Side-chain swaps in a minibinder against a DNA polymerase I exonuclease domain

Our target is the 5'-3' exonuclease domain of DNA polymerase I from Treponema pallidum.

Here is the target sequence: VMPTQLLDLFSLMGDSSDNVPGVRGIGPKTAAHLLHCFGTLDGIYRHTYSLKEALRTKIVCGKKDAFFSRSLIELRDDVPCVFSLEDS

And here is the starting binder: SEREFRKFLEKVLSELIAWYNSSLKEEKIVEKMKAKSKSSKKSALLAATLQAIRFRIRMAVKGIKIIKGLL

Predicted starting complex, target first:
């Protein structure tokens, strides 16, 4: 299972090589700082009024893209079969 | 603070490296299972599993490079 920090990092910054849109205008350093400060994507969106105006605008406008990106990554990371107890 | 941010990045990097290594081991196991499978249904399921594992490996490599670049 993908670490939550990595999942949310790519949900913000995106990954064009795997068609993950992310939030427009948010790069790796900014995404990492946001996660350091607020923990998770959910935490960031609960505290948007703590953000400077320019960053807040980008984050708020990109909310749908962030959570869509997260769901895309989660779907691709999901193992379609359980390694059933028969496989152990 | 900058020191705390670097500690955060180092923790994430450590978790990513562990996850990457675990995913490489899992990939080898599933590859062997698929090679030995005689059932078309089981083989298709293992192929889908392998696709998910290979996605994880790609993302881990990218994540490691990104975090190292921020340190």

Every structure and outcome we discuss is a computed prediction, and none has been confirmed by experiment.

Variant 1. We begin in the binder's second helix, where Leu45 just grazes target Pro80. Consider L45V, which is predicted to leave binding much as it is. The shorter valine only brushes target Pro80 and Cys81, so there is probably little packing here to lose. The starting design remains our reference, the best design so far, on which each new variant is built.

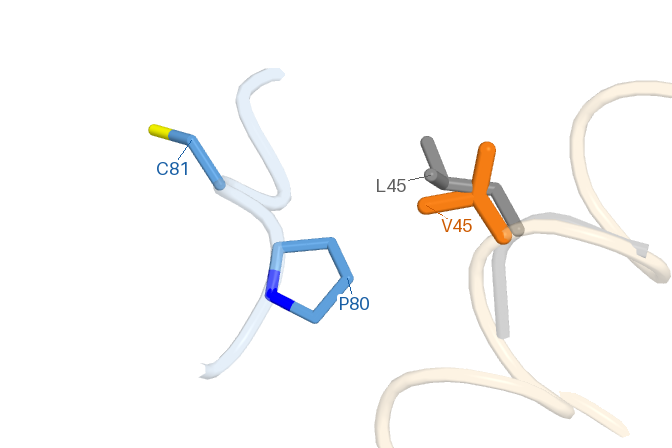
L45V beside target Pro80 and Cys81, with the old side chain in gray, the new one in orange and target residues in blue. Dashes in these pictures mark polar contacts in a single prediction; a bond that most other predictions lack is treated as absent in the text.

Variant 2. Now take F8H, V30K, F55D and G63V together. Binder Phe8 rests on target Gln5, Leu35 and His36, and Phe55 on target Asp18, Ile73, Arg76 and Asp77. Gly63 skims target Leu6 and Phe10, while Val30 has no steady partner. Provided these swaps are present, the binder's predicted hold loosens drastically, and we drop them. No reliable bound arrangement emerges. Putting aspartate near the target's own aspartates is a plausible culprit, as is crowding at position 63, but we cannot separate the causes.

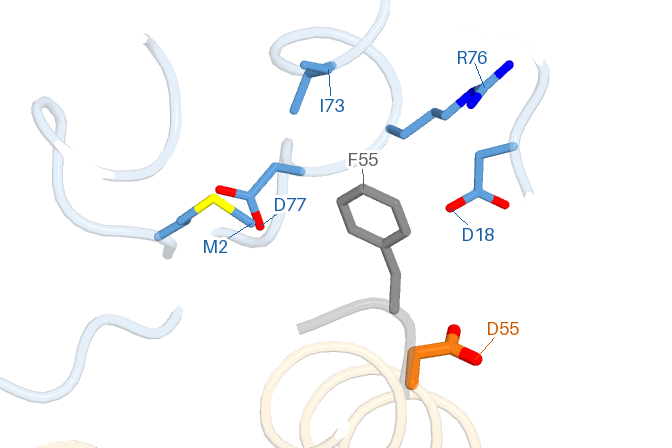
F55D with target Met2, Asp18, Ile73, Arg76 and Asp77.

Variant 3. T49Q lengthens a second-helix residue that leans on target Val79. Relative to the reference, it makes the modelled interaction neither stronger nor weaker, so threonine stays. Glutamine still meets Val79, suggesting that its flexible carbon chain can stand in for threonine's methyl group.

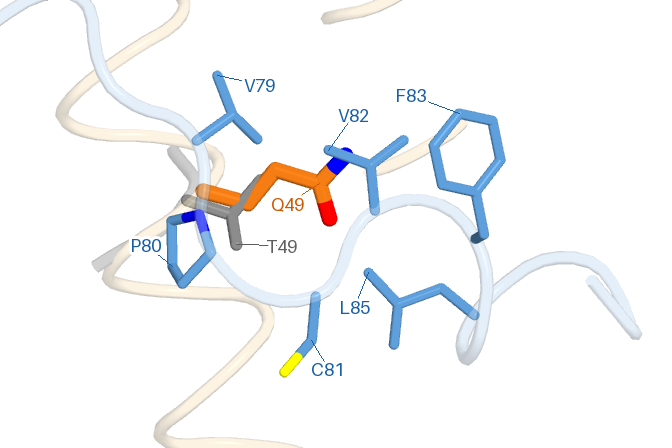
T49Q beside the target loop, including Val79, Pro80 and Val82.

Variant 4. Here we combine E4Q, M33L, K62R and L70K. Binder Glu4 grazes target His36, and Met33 has no steady contact. Lys62 forms salt bridges with target Asp15 and Asp18 and a hydrogen bond to Ser17, while binder Leu70 lies against target Pro28 and Lys29. On this prediction, the set would make binding far weaker, and it is discarded. Arg62 keeps the salt bridges but loses the hydrogen bond, and Lys70 hardly reaches its old partners, perhaps repelled by target Lys29. Leu33 does find target Phe83, but binder Trp19 loses target Val1 and Leu6. No single swap can be blamed.

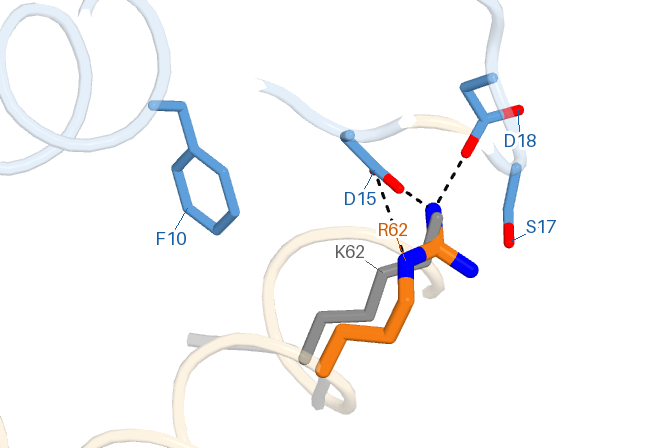
K62R with target Phe10, Asp15, Ser17 and Asp18.

Variant 5. Next come F5S, L16Y, G63F and L70M. Binder Phe5 covers target Ala32, His33 and His36, and Leu16 meets target Leu6. Gly63 skims target Leu6 and Phe10, and Leu70 rests on target Pro28 and Lys29. With these swaps, the binder is expected to bind far less avidly, so we keep the reference. The complex is too uncertain to read contacts from. A ring replacing glycine could hold the helix away from the target, although the other swaps may also contribute.

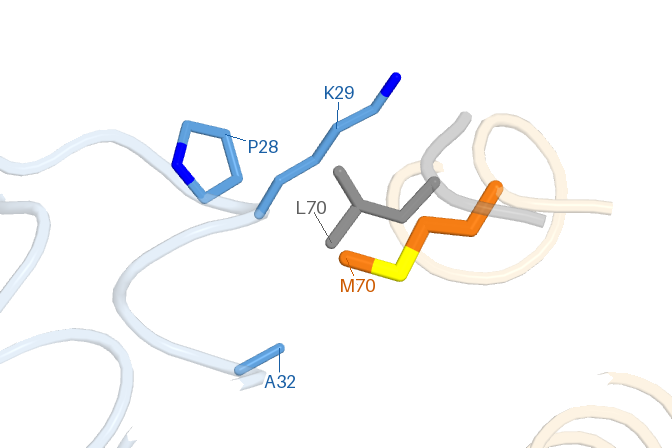
L70M with target Pro28, Lys29 and Ala32.

Variant 6. W19L and I29A both shrink first-helix side chains. Binder Trp19 lies across target Val1, Met2, Pro3 and Leu6 and hydrogen-bonds to the backbone of Val1, whereas binder Ile29 makes no lasting contact. Consider this pair, which improves predicted binding and becomes our new reference. Leu19 keeps only target Met2 and Pro3, and the hydrogen bond is gone. Elsewhere, binder Phe8 gains target Ala32, and binder Ile66 trades target Phe10 for Pro28. Perhaps less bulk lets the helices settle better, but the contacts do not clearly explain the gain, and neither swap is tested alone.

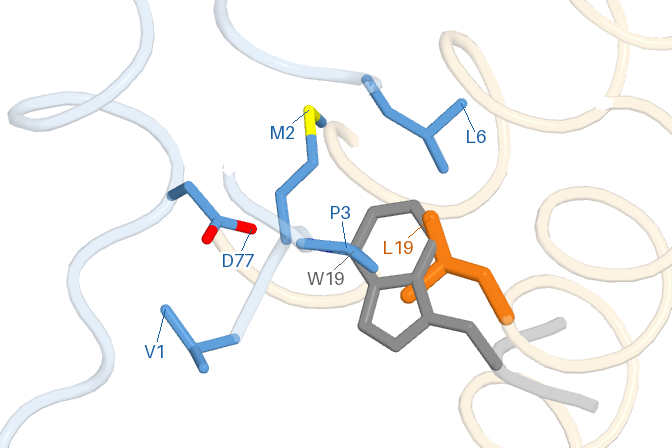
W19L with target Val1, Met2, Pro3, Leu6 and Asp77.

Variant 7. E15D and K25R both preserve charge. Binder Glu15 brushes target Gln5 and Leu6, and Lys25 has no regular partner. With both swaps in place, the computed hold on the target stays about the same, and neither is adopted. The aspartate brushes the same residues and the arginine finds no steady contact, which probably explains why so little changes.

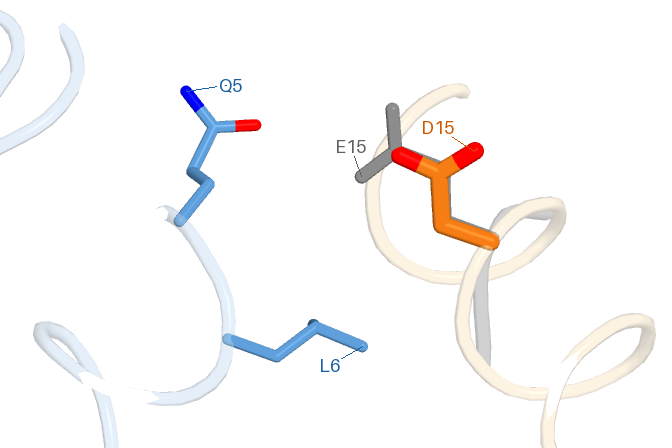
E15D with target Gln5 and Leu6.

Variant 8. E15D returns, now with E4A, L24Q and T49A. Only binder Thr49 is well seated, on target Val79. Glu4 grazes target His36, Glu15 grazes target Gln5 and Leu6, and Leu24 has no steady contact. Relative to the reference, the set makes the predicted interaction slightly stronger, and we carry all four swaps forward. Ala49 now sits on target Pro80, while binder Lys42, Leu46 and Ile53 pick up target Leu85, Val82 and Val79, respectively. A smaller residue may let the second helix approach this loop, though the credit belongs to the group.

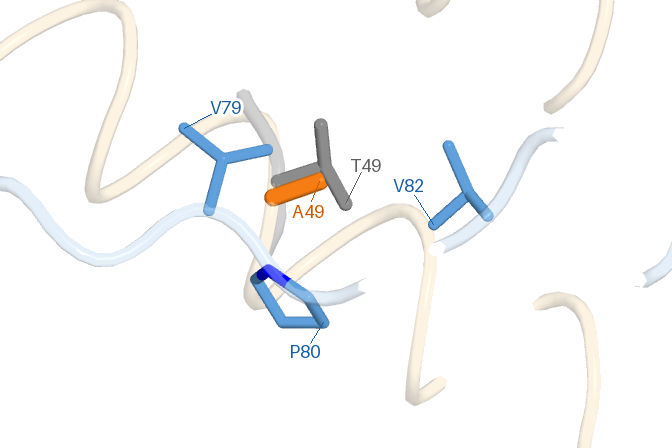
T49A with target Val79, Pro80 and Val82.

Variant 9. A49Y, R56L, G63T and L70D all fall in the second helix. Binder Ala49 touches target Pro80. Arg56 touches target Val1 and holds target Asp77 through a salt bridge and a hydrogen bond to its backbone. Gly63 skims target Phe10, and Leu70 meets target Pro28 and Lys29. On this prediction, the swaps would weaken binding greatly, and none is kept. The binder cannot be placed with confidence. Leucine cannot reproduce arginine's polar bonds, aspartate is a poor substitute for a greasy leucine, and threonine adds bulk at position 63. Any of these might matter.

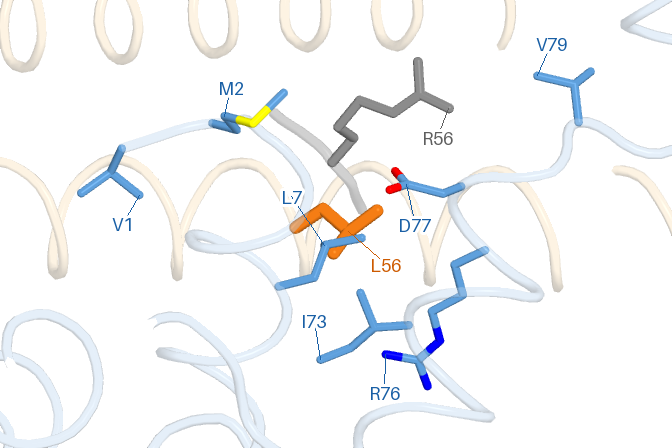
R56L among target residues including Val1, Ile73, Arg76 and Asp77.

Variant 10. M59L alters a second-helix methionine nestled against target Met2, Phe10 and Asp15. With this swap, the prediction is that the binder may well bind just as before, so Met59 stays. Leucine reaches the same partners, which suggests that a medium-sized hydrophobic side chain matters more here than the sulfur does.

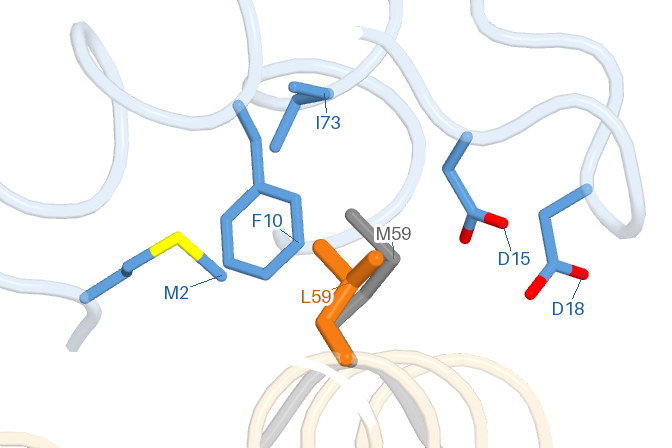
M59L with target Met2, Phe10, Asp15, Asp18 and Ile73.

Variant 11. We return to binder Ala49, resting on target Pro80. Consider A49Y alone, which slightly worsens modelled binding and is set aside. Tyrosine reaches target Val79 and Val82, but binder Lys42, Leu46 and Ala52 lose their packing against that loop. The rigid ring may prop the helix away, where the flexible glutamine we saw earlier could adapt. So mild a penalty also suggests that A49Y by itself does not account for variant 9.

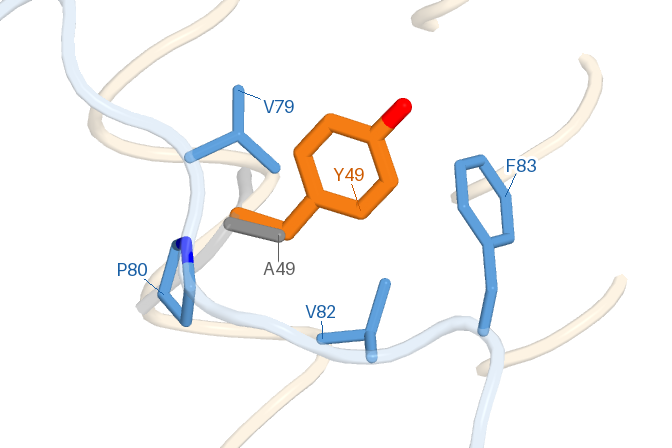
A49Y with target Val79, Pro80, Val82 and Phe83.

Variant 12. L16T puts a smaller, partly polar residue in the first helix, where leucine touches target Leu6. Provided it is present, the binder's predicted hold tightens, and this becomes the reference. Thr16 still meets target Leu6. Binder Val12 gains target Gln5, binder Asp15 gains target Pro3, and binder Lys62 gains target Phe10, although some packing by binder Phe8, Arg56 and Met59 lapses. Here we can credit a single swap. The likely reason is that a shorter side chain lets its neighbours draw closer to the target.

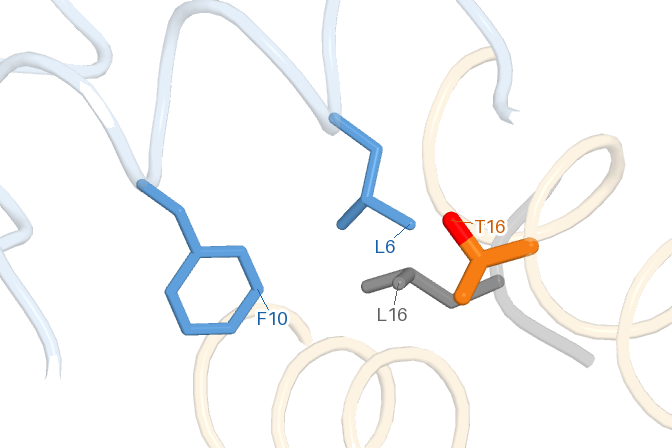
L16T with target Leu6 and Phe10.

Variant 13. F5H and F8H make two first-helix rings more polar. Binder Phe5 covers target Ala32, His33 and His36, and Phe8 covers target Gln5, Leu35 and His36. Relative to the reference, the computed interaction is neither stronger nor weaker, and the phenylalanines remain. His5 retains target Ala32 and His36, while His8 retains only His36. Smaller rings apparently suffice here, which hints that F8H is not the main trouble in variant 2, although the surrounding sequence differs.

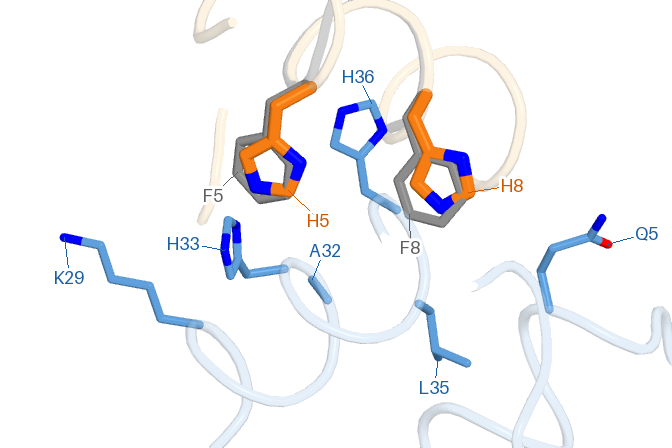
F5H and F8H with target residues including Gln5, Ala32, His33, Leu35 and His36.

Variant 14. S1H changes the very tip of the binder, where serine makes glancing contact with target His36. On this prediction, it would make binding no different, and we leave it out. Histidine has the same faint contact, probably because the chain end lies too far out to use a larger side chain.

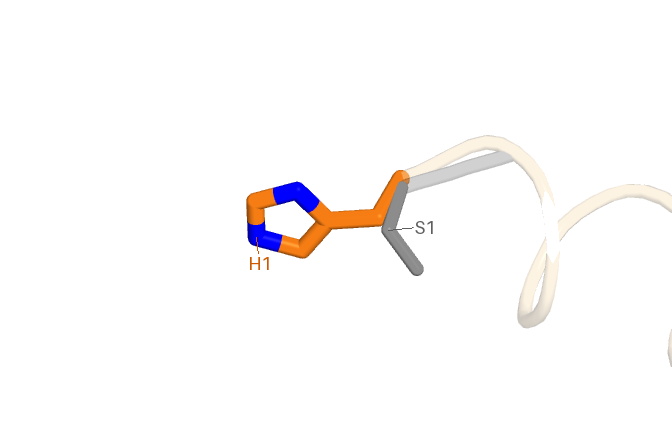
S1H, with no target residue near enough to be drawn.

Variant 15. S40K adds a positive charge early in the second helix, where serine has no consistent contact with the target. With it, the binder is expected to bind much as before, and the reference stands. Lysine finds no steady partner either, so its charge presumably goes unused.

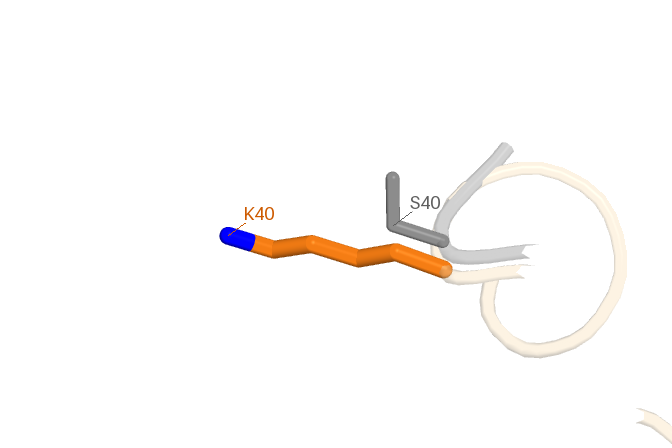
S40K, with no target residue within drawing distance.

Variant 16. K11S, S14A and K34Y lie in the first helix, and S39G in the loop between the helices. None of the old residues steadily touches the target. Consider this group, which leaves predicted binding about where it was and is not kept. The replacements make no steady contact either. Binder Met33 gains target Leu85 as binder Lys42 and Leu45 lose it, seemingly at little net cost.

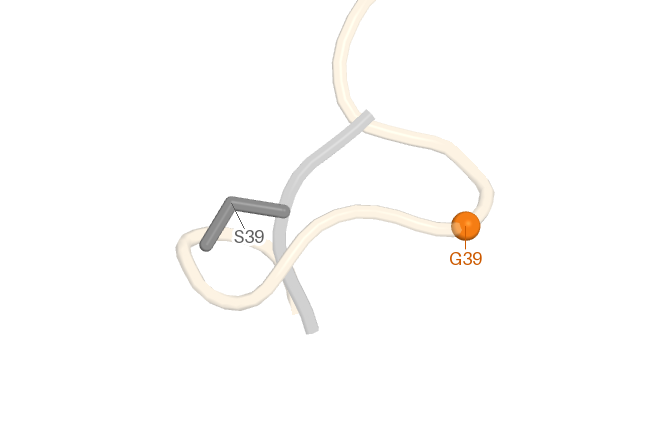
S39G, with the old binder laid onto the new pose and no target residue close enough to show.

Variant 17. Now K34Y and S39G are joined by Y20K and A29K, again at binder positions without stable target contacts. With all four present, the modelled grip holds level, so the reference is unchanged. Of the new residues, only Lys29 reaches the target, lying against Phe83, as binder Val30 now does too. Some packing on target Pro3 and Leu85 is lost, so gains and losses may cancel.

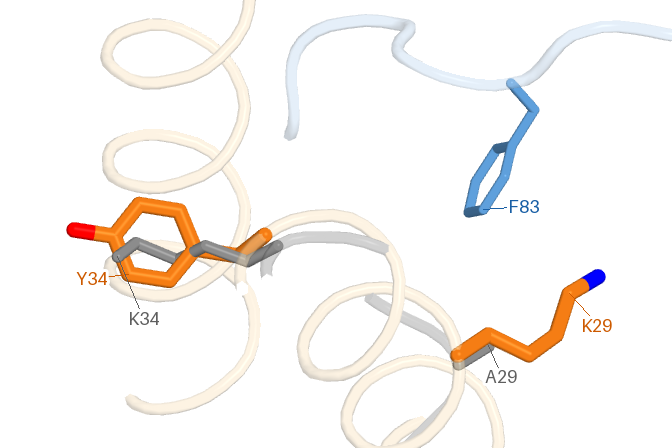
A29K and K34Y with target Phe83.

Variant 18. We then see S39G alone, removing a loop side chain that has no steady target partner. Relative to the reference, the predicted interaction is about equally strong, and serine stays. Glycine makes no lasting contact, though binder Leu46 picks up target Leu85. Extra flexibility in this turn appears to matter little.

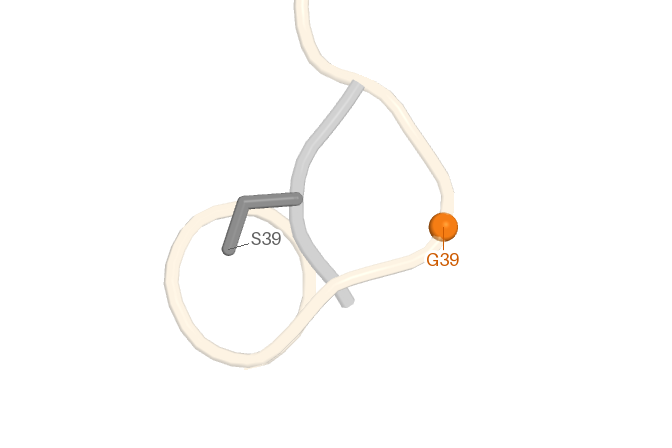
S39G alone, with the old binder overlaid on the new pose and no target residue near enough to draw.

Variant 19. L45Y enlarges a second-helix leucine that now rests on target Leu85. On this prediction, it would make no real difference to binding, and it is not adopted. Tyrosine keeps Leu85 and adds target Pro80, while binder Leu46 shifts from target Val82 to Leu85. Since valine is also neutral in variant 1, this position seems to have room for side chains of quite different sizes.

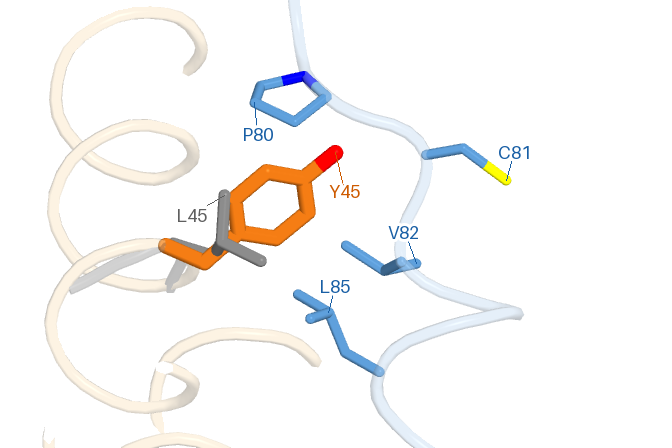
L45Y with target Pro80, Cys81, Val82 and Leu85.

The best design overall is therefore variant 12, which carries E4A, E15D, L16T, W19L, L24Q, I29A and T49A. It is predicted to bind far better than the starting design, and its interface is modelled with confidence.

Here is its sequence: SERAFRKFLEKVLSDTIALYNSSQKEEKAVEKMKAKSKSSKKSALLAAALQAIRFRIRMAVKGIKIIKGLL

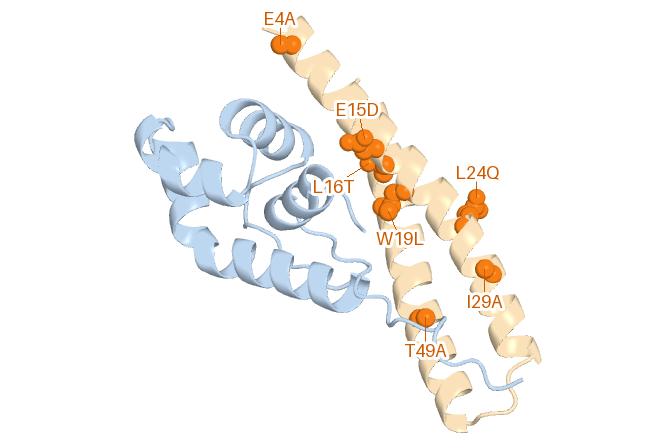
The whole final complex, with the target in pale blue, the binder in pale orange and side chains that differ from the start as orange spheres.

So what does this target want from a binder? Along the first helix, the predictions favor rings at positions 5 and 8, against the target helix bearing His36, and either phenylalanine or histidine will serve. They favor modest bulk facing target Met2, Pro3, Gln5 and Leu6, supplied by binder Val12, Asp15, Thr16 and Leu19. Of these, only threonine's benefit is shown in isolation.

Along the second helix, the favored design sets binder Arg56 against target Asp77, Arg58 against target Asp18, and Lys62 against target Asp15 and Asp18. Around these charges it keeps hydrophobic packing from binder Phe55, Ile66 and Leu70, with methionine or leucine at 59. Binder Ala49 and its hydrophobic neighbours line the target loop from Val79 to Leu85.

The predictions argue mildly against a large ring at binder position 49. They also suggest caution about enlarging Gly63, putting a charge at 55 or 70, or removing the charge at 56, though each of those warnings comes from combined swaps. Changes at the binder's first residue and around its connecting loop bring little predicted gain.